Nanobody design against a Streptomyces phosphopantetheine-binding protein

The target, a phosphopantetheine-binding protein from Streptomyces (possibly a single domain of it): MTKNSDQWNSGDFSVESNLHPSGASAGAAVDLAESLWSEILGPDADTGTGFLENGGDSFRAVLLTTRLYELTGREVEYLDVLEADGAAAIARLLTTDTPGS

The starting nanobody, numbered sequentially rather than by an antibody scheme: QVKLQQSGGGLVQPGGSLRLSCAASESIATAIPVGWYRQAPGNQRELVATINILGVITYADSVKGRFTISRDNAKNTVYLQMNNLEPGDTAVYYCNLARLLPSGELVDYWGQGTQVTVSS

All structures and binding outcomes here were predicted by computer, and none was measured experimentally.

Mutant 1. T30S/V56I was predicted to diminish binding sharply. In the parent sequence, T30 in CDR1 had no consistent contact with the target, and V56 in CDR2 only grazed target S35. The mutant could not be placed reliably, and such marginal contacts do not explain why.

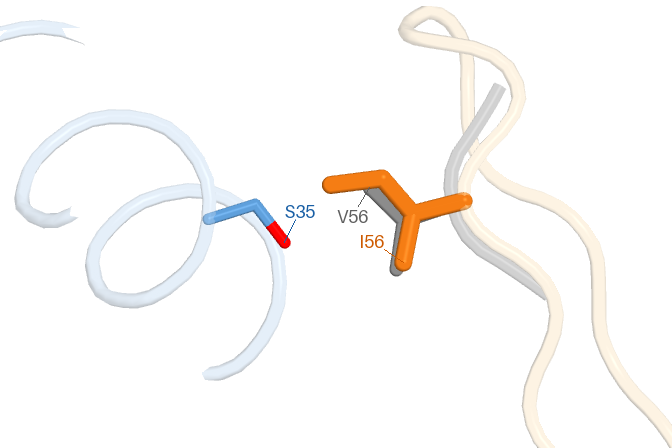
V56I overlaid on the earlier pose near target S35, with the old side chain in gray, the new one in orange and target residues in blue. In every panel, a dashed line is a polar contact in that particular model; a bond that most other predictions lack is treated as absent in the text.

Mutant 2. N52Y ranked far worse. The small amide of N52 in CDR2 had hydrogen-bonded to D31 and S35 on a target helix, whereas tyrosine gave no dependable binding mode. Its ring was probably too bulky to reproduce those bonds.

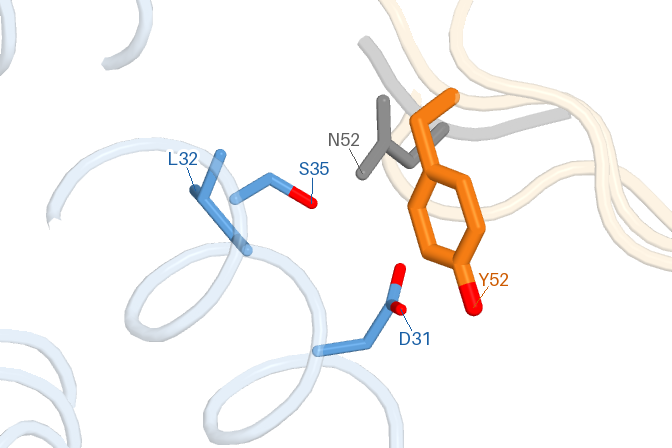
N52Y overlaid on the earlier pose, with target D31, L32 and S35.

Mutant 3. For I32T/N52R/A98S, the predicted effect was negative, and the nanobody bound in a different orientation. In CDR1, T32 kept target A28 but exchanged a hydrophobic contact with target L32 for a hydrogen bond to D31. Binder R52 formed a salt bridge with that aspartate but lost target S35. In CDR3, S98 left target S25 and merely brushed H20. The new polar bonds apparently did not repay the losses.

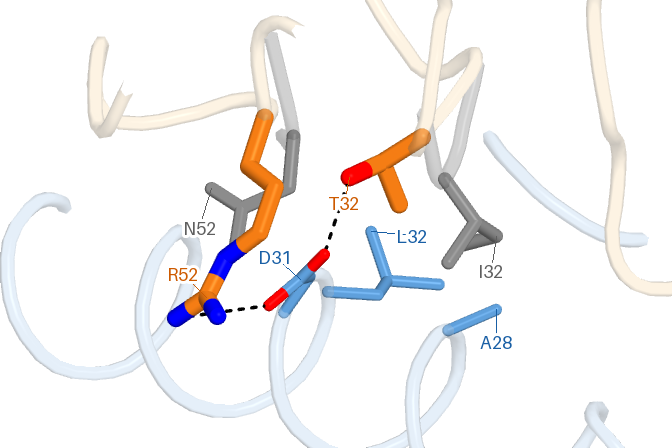
I32T and N52R with target A28, D31 and L32, the old binder superimposed on the new pose.

Mutant 4. L54V/G104S was predicted to be strongly deleterious and yielded no trustworthy complex. L54 in CDR2 had rested on a largely hydrophobic patch of target L32, S35, L36 and L71, while G104 in CDR3 skimmed target R74, L94 and T95. Valine may have been too short for the patch, though neither replacement was tested alone.

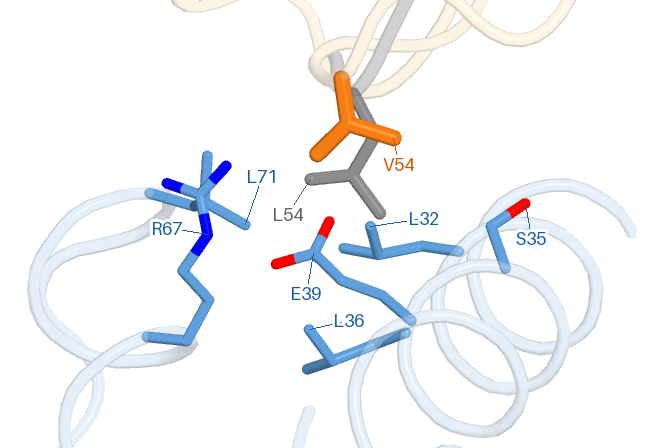
L54V overlaid on the earlier pose, with target L32, S35, L36 and L71.

Mutant 5. D108T was predicted to be neutral. D108 in CDR3 had hydrogen-bonded to the backbone of target A24 and S25. Threonine lay against S25 without those bonds, and as the nanobody moved, its A98 lost contact with S25. The aspartate's bonds therefore seemed dispensable in this sequence.

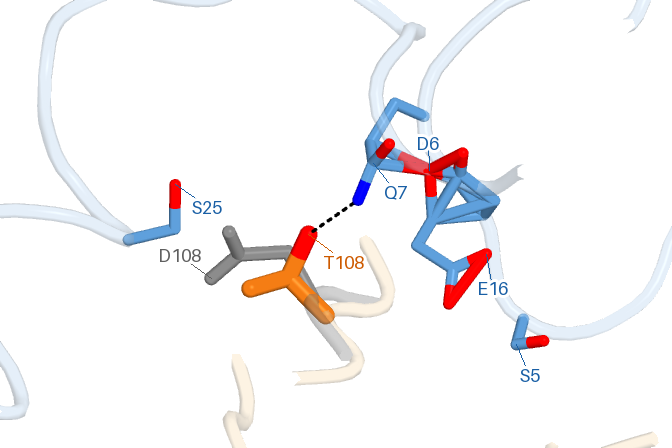
D108T near target S25, the old binder superimposed on the new pose.

Mutant 6. D108S ranked level with the parent sequence, which was retained. Serine also gave up the backbone bonds and hardly reached target S25. In the adjusted pose, binder A98 lost S25 and binder L106 lost target A28 and A29. New framework contacts, from R45 to target L19 and from W110 to target P21 and A24, may have compensated.

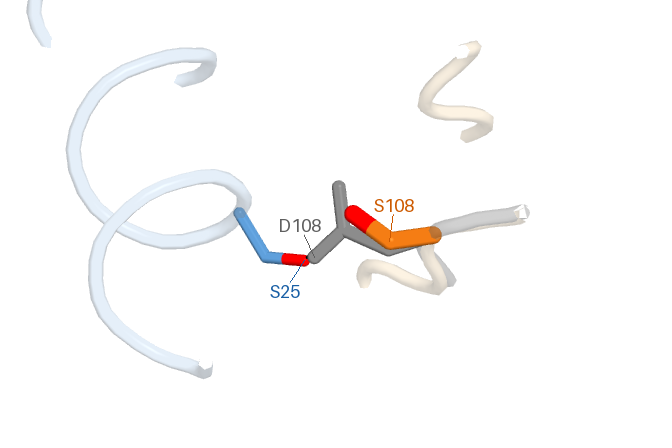
D108S near target S25, the old binder superimposed on the new pose.

Mutant 7. I32L/L54K ranked much worse, with no reliable placement on the target. Binder I32 had leaned on target A28 and L32, and leucine preserved its hydrophobic character. Lysine, however, brought a charge to the position facing the target's leucine patch, making it the likelier cause.

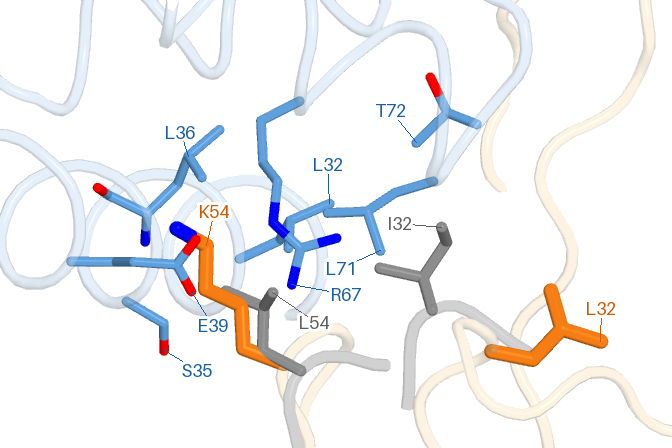
L54K and I32L overlaid on the earlier pose, with target L32, S35, L36 and L71.

Mutant 8. The predicted effect of I53F/T58R/D108Q was strongly negative, and no convincing complex emerged. In CDR2, I53 had nestled against target L32 and L71, and T58 had lightly touched target D31. Binder D108 had held the target backbone at A24 and S25. All three replacements were larger, so crowding was plausible, but none could be singled out.

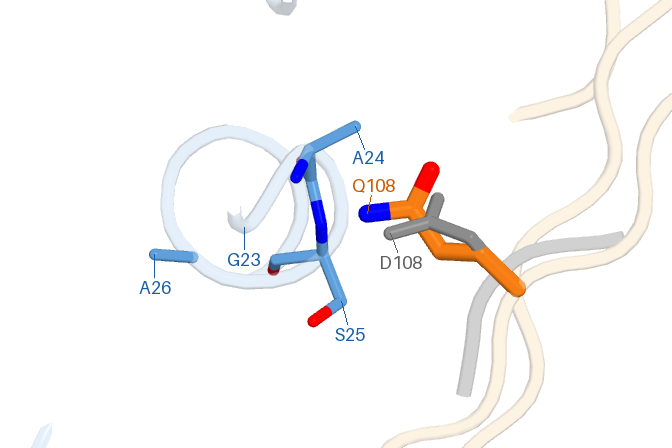
D108Q overlaid on the earlier pose, with target G23, A24, S25 and A26.

Mutant 9. I32L alone was predicted to boost binding and became the parent sequence. The leucine kept the contact with target A28 and dropped the one with target L32, so the contacts did not explain the gain. The result did point to L54K as the problem in mutant 7.

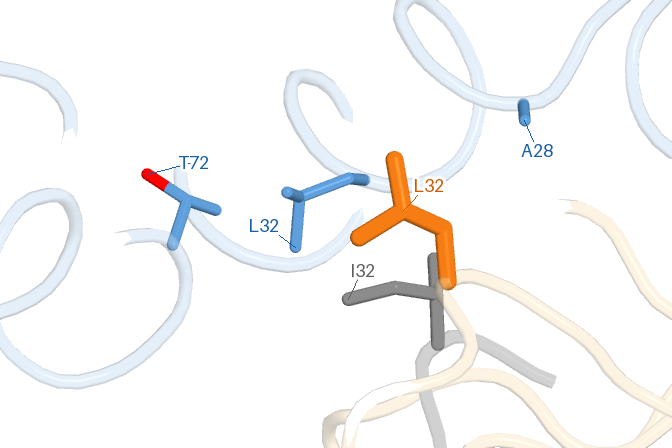
I32L with target A28, L32 and T72.

Mutant 10. D108N ranked worse. In the new parent sequence, D108 lay against target G23 and S25 and hydrogen-bonded to S25 and the A24 backbone, whereas asparagine only rested on A24. As the pose moved, binder Y37 and N96 lost their own bonds to that backbone, and I53 lost target L32. These losses apparently outweighed a new contact between binder L32 and target L32 and a bond from the binder's P102 backbone to target R74.

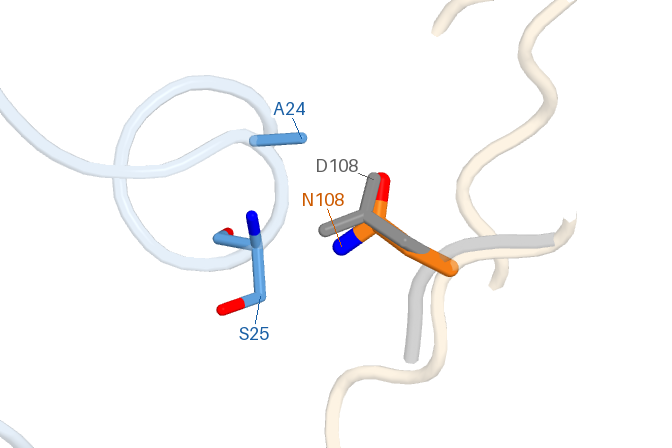
D108N with target A24 and S25, the old binder superimposed on the new pose.

Mutant 11. A98S was predicted to diminish binding severely. The methyl group of binder A98 had sat against target A24 and S25, and with serine no pose could be assigned with confidence. A hydroxyl may have been poorly accommodated there, consistent with S98 leaving this spot in mutant 3.

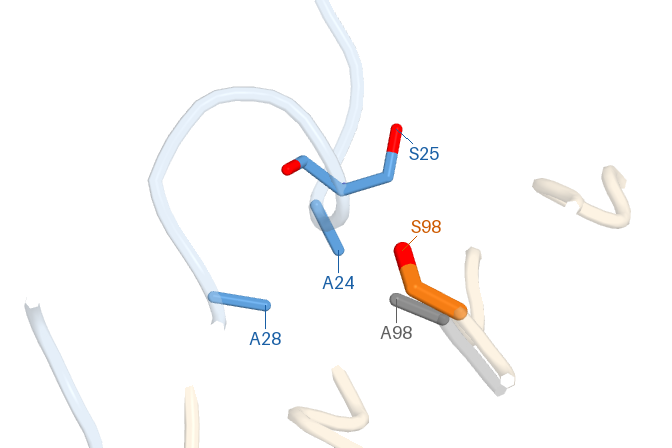
A98S overlaid on the earlier pose, with target A24, S25 and A28.

Mutant 12. P33R/D108N was predicted to be beneficial, and both replacements were carried forward. P33 in CDR1 had contacted target A24 and A28. Arginine kept A28 and reached target D31 to form a salt bridge, while binder N108 made no lasting contact. The nanobody moved, its Y37, N96 and A98 letting go of target A24 and its P102 backbone bonding to target R74. Since D108N alone had ranked worse in the same parent sequence, the arginine most likely supplied the gain.

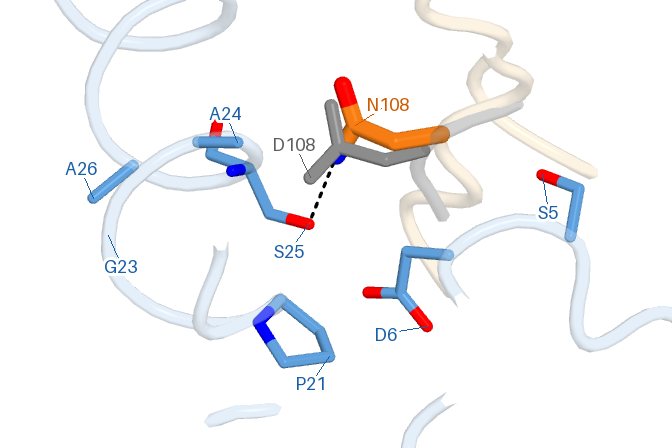
D108N with target P21, G23, A24 and S25.

Mutant 13. N52Q/L106V/Y109L ranked far below the parent sequence. Binder Q52 still bonded to target S35 but now engaged D31 through its backbone, and binder R33 no longer lay against D31 in the altered pose. In CDR3, V106 met target S25 and T95 where leucine had only grazed A29, and position 109 stayed clear of the target. The longer amide may have disturbed the arrangement around D31, though it was not tested separately.

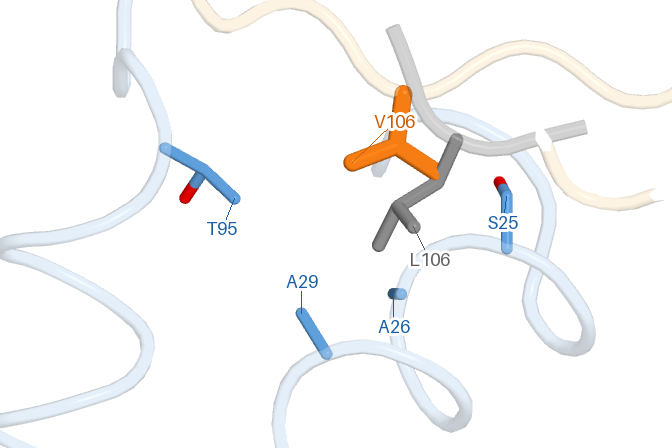
L106V with target S25, A26, A29 and T95.

Mutant 14. R33Y had a large negative predicted effect. Tyrosine still lay against target A28 and D31 in a somewhat displaced pose, but could not form the salt bridge. This suggested that arginine's charge mattered more than simply filling the space.

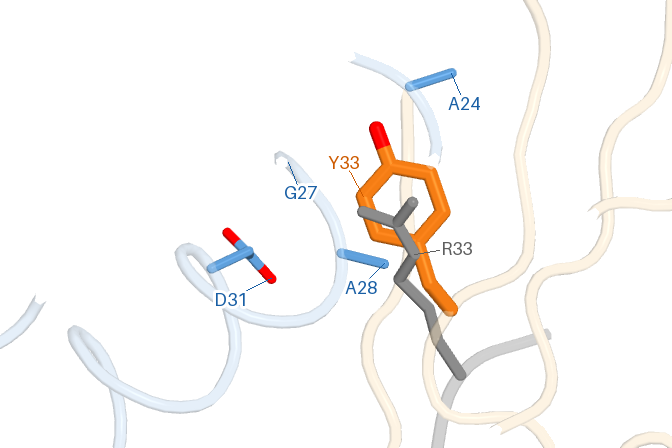
R33Y with target A24, G27, A28 and D31.

Mutant 15. L54M/G104F/N108G ranked better and took over as the parent sequence. The long, flexible M54 kept leucine's contacts with target L32, S35, L36 and L71 and extended to E39. Binder F104 lay against target R74, replacing glycine's backbone bond to target T96, and G108 came just within reach of target S25. With the change in pose, binder L100 and P102 lost R74, while framework Y37 and W110 settled against target A24. Binder R33 bonded to the A24 backbone and stayed beside D31, though without a clear salt bridge. No single replacement could be credited.

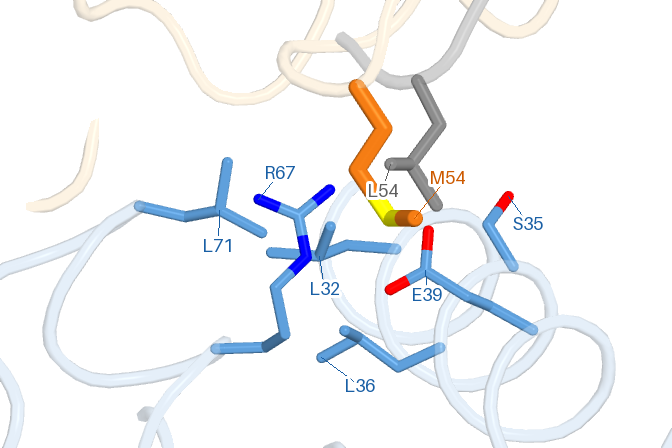
L54M with target L32, S35, L36, E39 and L71.

Mutant 16. R33E/F104V/L106M was predicted to be highly deleterious. The pose moved, and binder E33 lost arginine's bond to the target A24 backbone while placing a negative charge beside target D31. Binder V104 still touched target R74, and M106 added target A29 to S25 and T95. Charge repulsion was thus the most plausible cause, in line with the R33Y result.

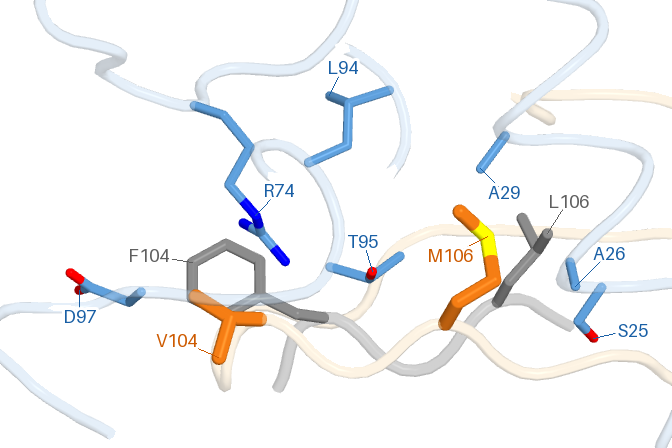
L106M and F104V with target S25, A29, R74 and T95.

Mutant 17. M54I/L100I/L106Y was predicted to diminish binding greatly, and no credible complex was obtained. Binder M54 had spanned the leucine patch, L100 had skimmed target T72, L94 and T95, and L106 had rested on target S25 and T95. Isoleucine branches near the backbone, like the valine of mutant 4, and may have fitted position 54 poorly, but the other replacements could also have been responsible.

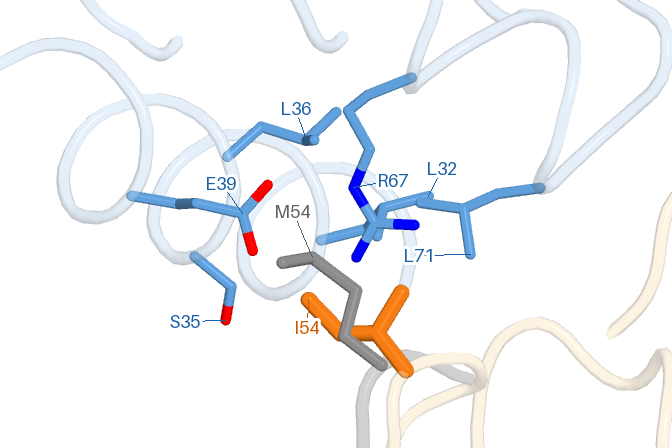
M54I overlaid on the earlier pose, with target L32, L36, E39 and L71.

The best design was mutant 15, carrying I32L/P33R/L54M/G104F/D108G relative to the start. It ranked far better than the starting nanobody, and its interface was predicted with confidence.

Its sequence: QVKLQQSGGGLVQPGGSLRLSCAASESIATALRVGWYRQAPGNQRELVATINIMGVITYADSVKGRFTISRDNAKNTVYLQMNNLEPGDTAVYYCNLARLLPSFELVGYWGQGTQVTVSS

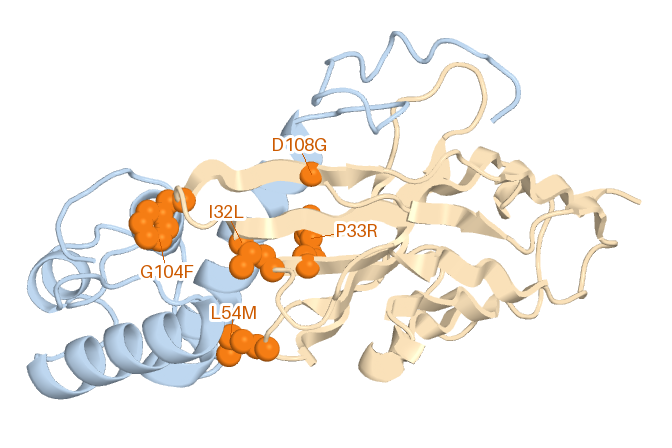
The final complex, with the target in pale blue, the binder in pale orange and the side chains that differ from the start as orange spheres.

Against this target, the predictions favored hydrophobic CDR2 side chains over target L32, L36 and L71: isoleucine at binder position 53 and methionine or leucine at 54. Valine, isoleucine and lysine at 54 appeared only in poorly ranked combinations. Around target D31 and S35, they favored a compact asparagine at binder 52 and a positively charged arginine at 33. Larger residues at 52, and tyrosine or an acid at 33, looked best avoided.

Elsewhere, they preferred leucine to isoleucine at binder 32 and alanine to serine at 98. The remaining contacts in the best design came from F104 against target R74, L106 against target S25 and T95, and framework Q1, Y37 and W110 against target F13, P21 and A24, although none was tested in isolation. Binder position 108 did not need its acid and could take a small residue, but asparagine alone was predicted to diminish binding.